Biochemist: The target is a carbohydrate-binding domain-containing protein from Mucilaginibacter.

Target sequence: MIKKVNSYFVSPENDFQDIALMFNNAEKCQIDQLLWSNSGYFPGVEFNIAYTTDAILLKYFVKEKYAVARHTEVNDLVYKDSCVEFFLSFNNGRSYYNLEFNCIGTPYCAYGMDRHNRVELPVDVVKQIVLLNDIKKVEKQDYTEWEIALLIPFKVFVHDHITSLKGCECKANFYKCGEETPEPHYLSWNNIINSEPDFHLPQFFGTINFV

Starting minibinder: MTRRERIRLERNGASVEVTGNDEEARVRLVHRDADGSVDDVEIPVADARARFLELARKIDPDFLA

The predicted pose of the binder on its target:
Amino acid sequence: MIKKVNSYFVSPENDFQDIALMFNNAEKCQIDQLLWSNSGYFPGVEFNIAYTTDAILLKYFVKEKYAVARHTEVNDLVYKDSCVEFFLSFNNGRSYYNLEFNCIGTPYCAYGMDRHNRVELPVDVVKQIVLLNDIKKVEKQDYTEWEIALLIPFKVFVHDHITSLKGCECKANFYKCGEETPEPHYLSWNNIINSEPDFHLPQFFGTINFV
Amino acid sequence: MTRRERIRLERNGASVEVTGNDEEARVRLVHRDADGSVDDVEIPVADARARFLELARKIDPDFLA
């Protein structure tokens, strides 16, 4: 049960804001594996992914009861907030980047082989990720809708030398969490089988095809 | 491609929006009250997310910190 997603090429002549708007009506993948749940609380989370000559374009769409953002500094512990995550490996899961963003776009970005052997990406590199973030309270249904569109330049991947992704296949996973929200939760795109909460399990990554 | 960012929250006609680049010294903050009053200022980029949260919580008290 290994999920796969195609990432389609988008011309670099397009403005990022226009691509982010086009993502609203494009086909979306579901982050639909509810993990380690006691309550059954299940926020709605979707994404789409594309790429250009020098960047990955990624947009998350979230519907959750409580949007929480306490962290405002680059490389803060954003997993405690309403948070979406992108884990990506260029070497078949032997090592990987974890790019994490709370609902106001605060990033945590690191690289390593496993949960405990990681180095944070330099702040000046992380700041090159461009974001468009919108948050709206939906009063009648008592939930928050929020979105984050990300332009992730290939040069963010400082532990690799990425000049093109066309025709490449990469191991990856996409997550939603909110460890210190009123309804703690963990979701993944590709399923994880583990007795304890842990997203850092590259044997459970799915596949991105950059077509 | 331009590195223009945006963080925006809205509820019931009120909104707060920060636009700019984190590497710039100053960014634009626009706060619109429910009555239509607008405050449109430049602030230090280092303060952007904290100031956004402050105003966001006034607009949406359920937006938890």
């Amino acid at each position: 049960m290994i999920k796969k997603v195609n990432s389609y090429f988008v011309s670099p002549e397009n403005d990022f804001q226009d691509i982010a708007l086009m993502f609203n009506n494009a086909e979306k993948c579901q982050i639909d594996q509810l993990l380690w749940s006691n309550s059954g609380y299940f926020p709605g989370v979707e994404f789409n992914i594309a790429y250009t000559t020098d960047a990955i374009l990624l947009k998350y769409f979230v519907k959750e009861k409580y949007a929480v953002a306490r962290h405002t500094e680059v490389n803060d512990l954003v997993y405690k907030d309403s948070c979406v995550e992108f884990f990506l490996s260029f070497n078949n899961g032997r090592s990987y980047y974890n790019l994490e963003f709370n609902c106001i776009g605060t990033p945590y970005c690191a690289y390593g082989m496993d949960r405990h052997n990681r180095v944070e990406l330099p702040v000046d590199v992380v700041k090159q990720i461009v974001l468009l973030n919108d948050i709206k309270k939906v009063e009648k249904q008592d939930y928050t809708e929020w979105e984050i569109a990300l332009l992730i330049p290939f040069k963010v991947f400082v532990h690799d030398h990425i000049t093109s992704l066309k025709g490449c296949e990469c191991k990856a996973n996409f997550y939603k969490c909110g460890e210190e929200t009123p309804e703690p939760h963990y979701l993944s795109w590709n399923n994880i089988i583990n007795s304890e909460p842990d997203f850092h399990l590259p044997q459970f990554f799915g596949t991105i095809n950059f077509v | 491609m331009t590195r223009r960012e945006r963080i925006r929250l809205e509820r019931n006609g009120a909104s707060v929006e920060v636009t700019g680049n984190d590497e710039e010294a100053r960014v634009r903050l626009v706060h619109r009250d429910a009555d239509g009053s607008v405050d449109d200022v430049e602030i230090p980029v280092a303060d952007a997310r904290a100031r956004f949260l402050e105003l966001a919580r006034k607009i949406d008290p359920d937006f938890l910190a």

Every structure and binding outcome here is a computed prediction, not a measurement.

What does the binder substitution R4->V do?

Structural biologist: R4, in a loop, only grazes target Q17, V130, L131 and L132. Predicted affinity is essentially unchanged. Valine rests against target L132, but binder E5 and I7 lose some packing, which may offset that. The starting design remains the parent sequence.

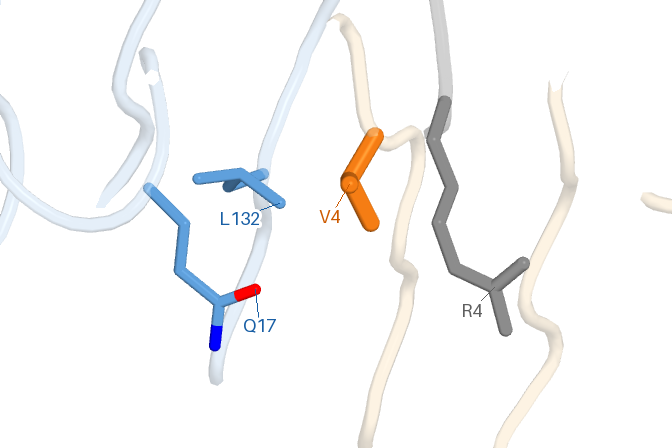
R4->V near target Q17 and L132, with the old side chain gray, the new one orange and target residues blue. Here and below, any dashes link polar atoms that lie close in one sampled model; a bond that most other predictions lack is treated as absent in the text.

Biochemist: What about L64->M, in the binder's C-terminal loop?

Structural biologist: L64 lies against target V68 and P182. Predicted affinity rises sharply, and this mutant becomes the parent sequence. Methionine keeps those contacts and reaches target Y66, while its backbone hydrogen-bonds to that of target A67 and A69. Its longer, unbranched side chain probably lets the tail settle along this target loop.

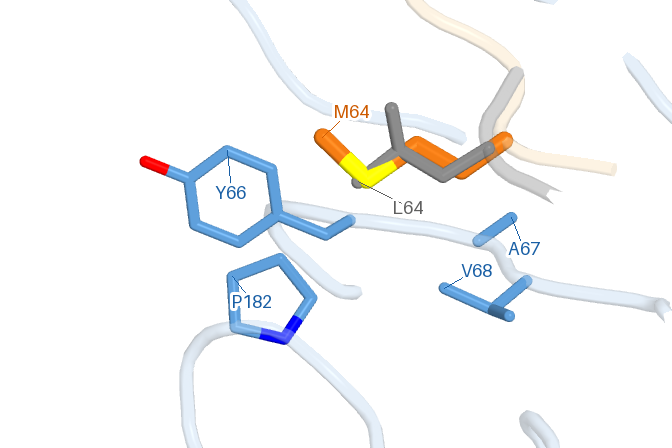
L64->M with target Y66, A67, V68 and P182.

Biochemist: And F52->R, in the helix?

Structural biologist: F52 contacts target I104. The mutant ranks about level with the parent sequence and is not kept. Arginine hardly reaches I104, and the binder shifts, making new N-terminal contacts that may compensate for losses along its first strand.

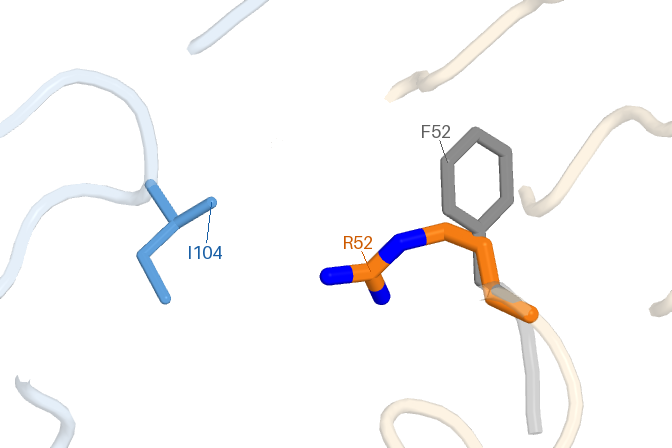
F52->R near target I104, with the old binder overlaid on the new pose.

Biochemist: What happens with L9->F and M64->V together?

Structural biologist: L9, on the strand, touches target I135, and M64 holds the target loop around V68. The pair is predicted to bind more weakly. Phenylalanine still meets I135, but valine loses methionine's packing and backbone bonds. That suggests a loosened tail, though neither substitution is tested alone.

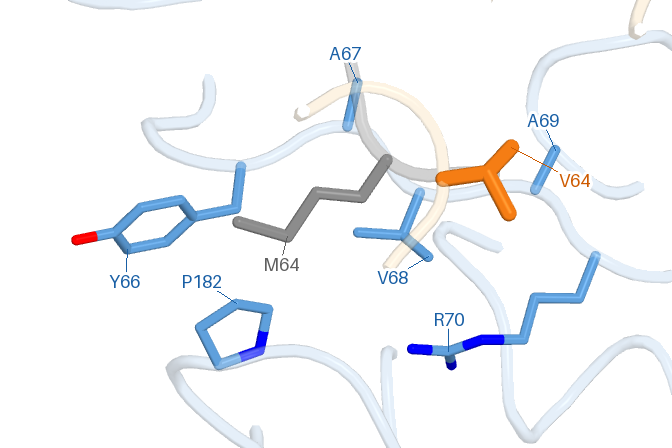
M64->V with target Y66 through R70 and P182.

Biochemist: How does N12->K fare?

Structural biologist: N12, in the loop after the strand, hydrogen-bonds to target E139. Predicted affinity falls. Lysine lies against E139 without forming a salt bridge, and binder M64 loses part of its hold. A nearby opposite charge apparently does not replace a well-placed hydrogen bond.

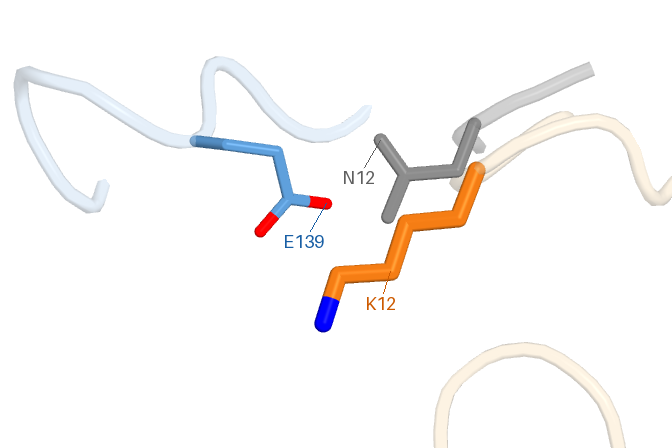
N12->K beside target E139.

Biochemist: What about R49->K with L53->F, both in the helix?

Structural biologist: R49 touches target T72, I104 and T106 and hydrogen-bonds to the backbone of I104 and G105; L53 also meets I104. Predicted affinity hardly moves, so the parent sequence stays. Lysine bonds to the target's T72 backbone and forms a salt bridge with its E73, while phenylalanine covers T72 and I104. This looks like an even exchange.

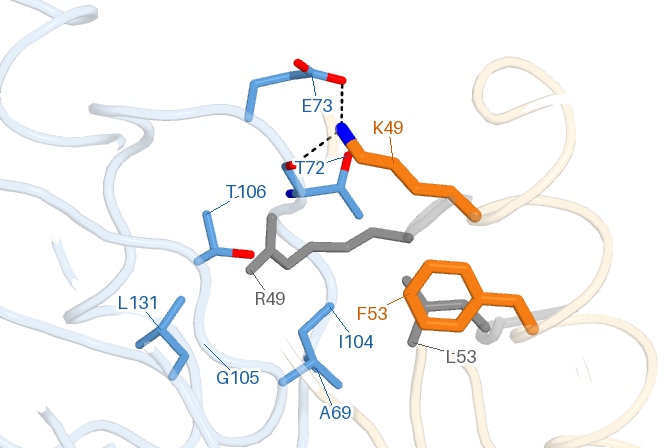
R49->K and L53->F with target residues including T72, E73, I104, G105 and T106.

Biochemist: And F63->Y, in the tail?

Structural biologist: F63 nestles among target A67, C103 and I135. This mutant is a far poorer predicted binder. Tyrosine moves to target Y66 and K137, and binder D62 loses its salt bridge to K137. The added hydroxyl is probably hard to accommodate in the largely nonpolar site.

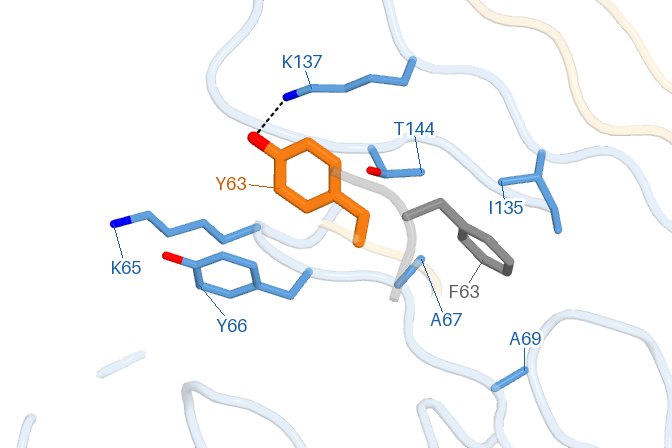
F63->Y with target residues including Y66, A67, I135 and K137.

Biochemist: What does R6->M do on the strand?

Structural biologist: R6 pairs its backbone with target L131 and N133 and forms a salt bridge with target D134. The substitution is expected to reduce affinity greatly. The backbone bonds survive, but neutral methionine cannot make the salt bridge, which suggests that the charge matters. Binder M64 also loses contacts.

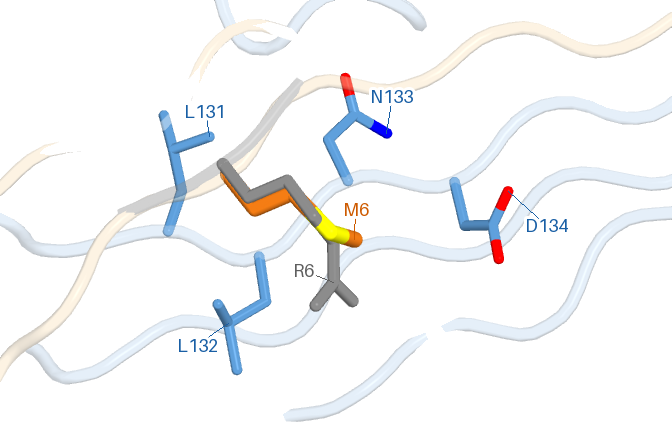
R6->M opposite target L131 through D134.

Biochemist: Back at binder position 4, what about R4->L?

Structural biologist: The arginine only skims target Q17 and V130 through L132. The mutant ranks worse, although leucine now rests on Q17 and L132. The contacts do not explain why it fares worse when valine makes little difference.

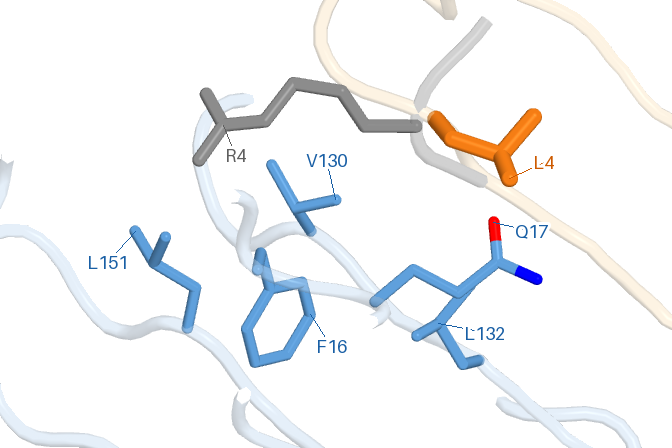
R4->L near target F16, Q17, V130, L132 and L151.

Biochemist: And its loop neighbor, with E5->Q?

Structural biologist: E5 leans on target V130. Predicted affinity holds steady, and the substitution is not carried forward. Glutamine makes the same contact, so the negative charge seems dispensable.

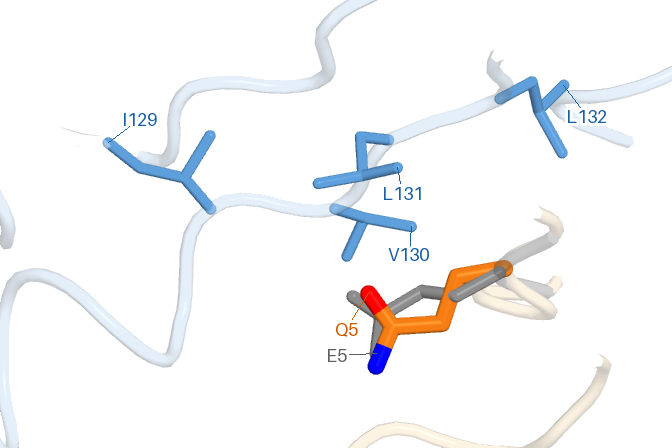
E5->Q beside target I129 through L132.

Biochemist: What about A65->M, at the binder's C-terminus?

Structural biologist: A65 just brushes target A69 and R70. The mutant is predicted to bind more weakly. Methionine makes only glancing contact with target V68, R70 and P182, so it seems to add bulk without finding a pocket. The cause of the loss is otherwise unclear.

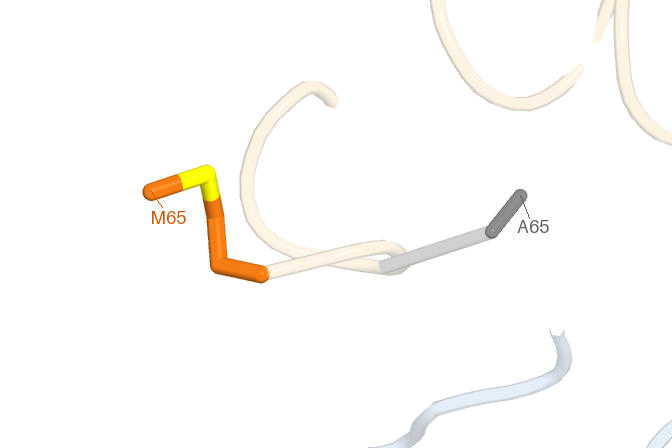
A65->M, with the old binder overlaid on the new pose and no target residue close enough to draw.

Biochemist: How do R11->Y and F63->W fare together?

Structural biologist: R11, at the strand's end, touches target K137 and forms a salt bridge with target E139; F63 sits among target A67, C103 and I135. Predicted affinity falls. Tyrosine touches K137 and E139 without the charge pairing, and tryptophan retains only I135. Either loss could be responsible.

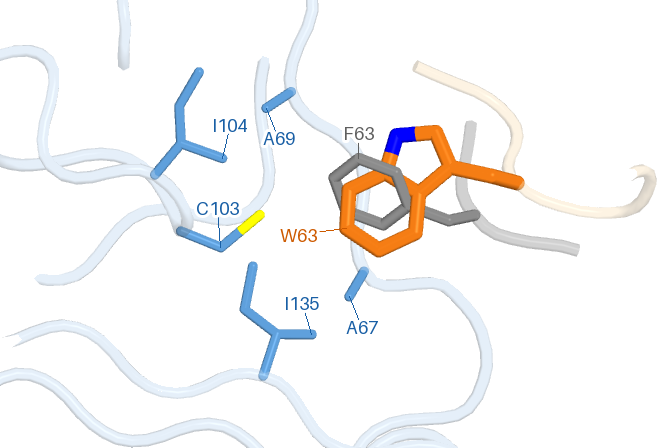
F63->W with target A67, A69, C103, I104 and I135.

Biochemist: And I7->T with R11->P?

Structural biologist: I7, on the strand, contacts target I104 and N133, while R11 engages target K137 and E139. This mutant ranks far worse. Threonine scarcely reaches target I135, and proline only grazes E139. Threonine offers less nonpolar surface, and proline removes a charge and can distort a strand, so both may contribute.

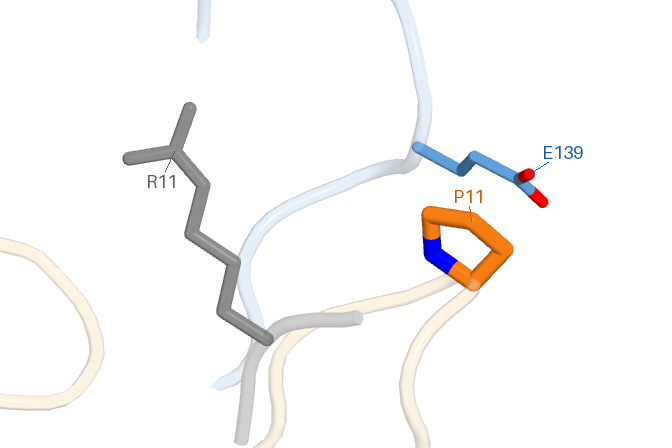
R11->P near target E139, with the old binder overlaid on the new pose.

Biochemist: What about R4->T with R11->E?

Structural biologist: R4 lies loosely by target V130 through L132, and R11 pairs with target E139. Predicted affinity falls steeply. Threonine stays peripheral, while glutamate touches target K137 but loses the E139 salt bridge, and binder M64 loses contacts. Charge reversal near E139 is a plausible cause, but it is not isolated.

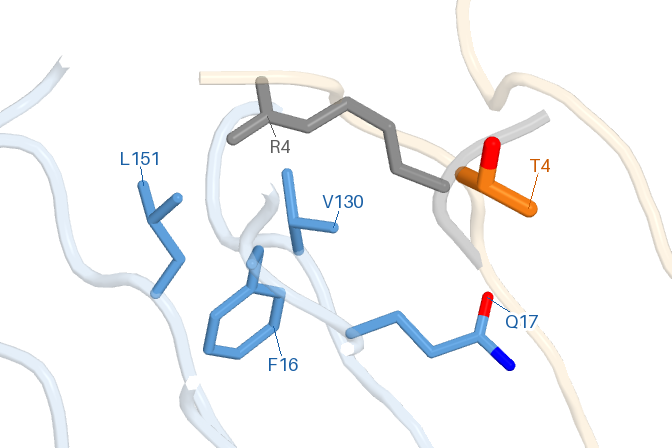
R4->T near target F16, Q17, V130 and L151.

Biochemist: What happens with R3->A and E5->N, in the N-terminal loop?

Structural biologist: In the parent sequence, R3 barely reaches target Q17, and E5 rests on target V130. The mutant is predicted to bind more tightly and becomes the parent sequence. Alanine tucks against target F16 and V130, asparagine hydrogen-bonds to the target's L131 backbone, and binder M1 gains target P12, N14 and T52. Shorter side chains may let the loop lie closer, though neither substitution can be credited alone.

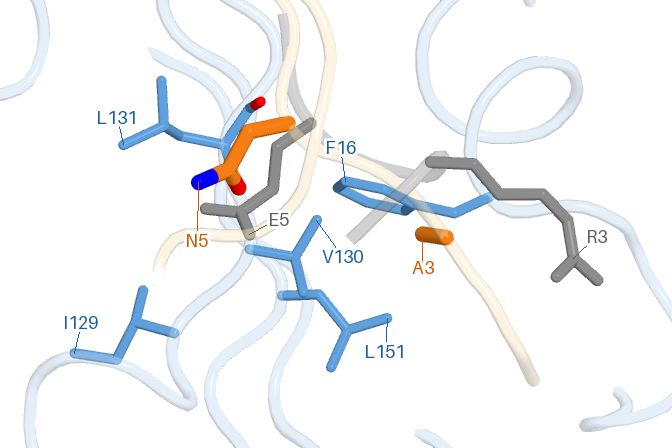
R3->A and E5->N with target F16, I129, V130, L131 and L151.

Biochemist: And R8->L with M64->A?

Structural biologist: R8, on the strand, pairs its backbone with target N133 and I135; M64 touches target Y66, V68 and P182. The pair is expected to reduce affinity. Leucine preserves the strand bonds, but alanine loses that packing and keeps only the backbone bond to target A67. Binder R11 also loses its salt bridge. The shorter side chain at 64 is a likely factor, though R8->L may contribute.

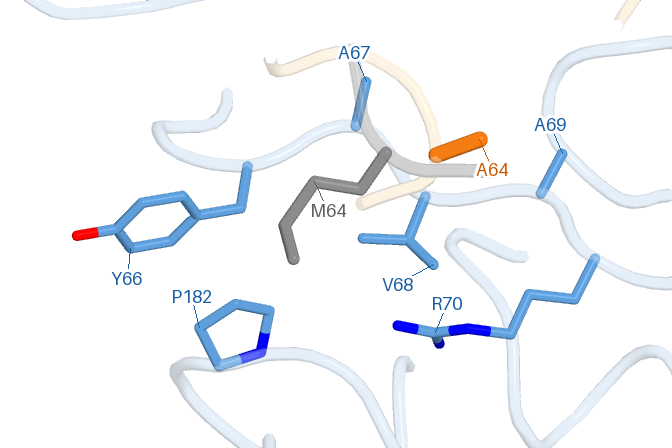
M64->A with target Y66 through R70 and P182.

Biochemist: How about E10->D with L53->M?

Structural biologist: E10, on the strand, pairs its backbone with target I135, and L53, in the helix, touches target I104. The result is a much poorer predicted binder. Both contacts persist, and methionine adds target A69. Elsewhere, binder M1 leaves target T52, binder R11 loses its salt bridge, and binder R49 loses a hydrogen bond to target T106. The harm may be indirect and cannot be assigned to either substitution.

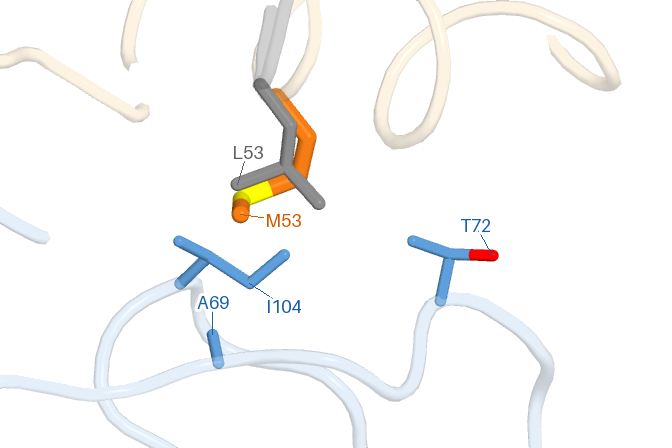
L53->M with target A69, T72 and I104.

Biochemist: Which design ranks best overall?

Structural biologist: The one carrying R3->A, E5->N and L64->M. It ranks far better than the start, and its interface is predicted with confidence.

Final sequence: MTARNRIRLERNGASVEVTGNDEEARVRLVHRDADGSVDDVEIPVADARARFLELARKIDPDFMA

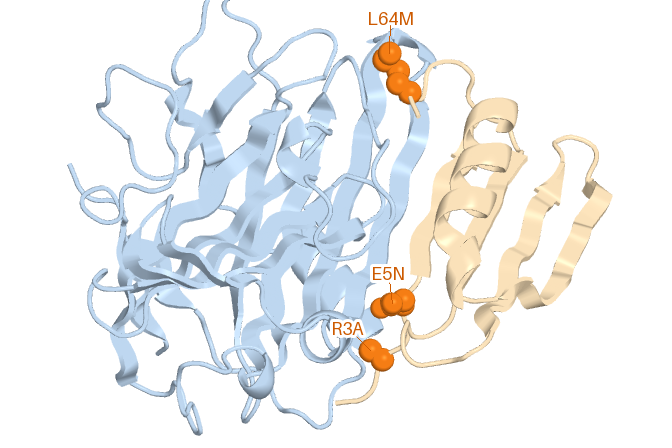
The final complex, with the target pale blue, the binder pale orange and side chains that differ from the start as orange spheres.

Biochemist: So what does this target want from a binder?

Structural biologist: The predictions favor a binder strand whose positions 6, 8 and 10 pair with the backbone of target L131, N133 and I135. Arginines at 6 and 11 complement the target's acidic D134 and E139, and binder N12 adds a hydrogen bond. Nonpolar binder I7 and L9 cover target I104 and I135, helped at I104 by helix positions 49, 52 and 53, which tolerate some change.

In the binder's tail, they favor phenylalanine at 63 for the nonpolar site and flexible methionine at 64 against target Y66, V68 and P182. At the other end, they favor the combination of a small residue at 3 and a short hydrogen-bonding one at 5, with M1 lying near target F16.

They argue against removing the positive charge at binder position 6 and probably 11, adding a hydroxyl at 63, or placing leucine at 4, lysine at 12 or methionine at 65. From paired substitutions only, they also disfavor a larger ring at 63, a short side chain at 64, threonine at 7 with proline at 11, and aspartate at 10 with methionine at 53.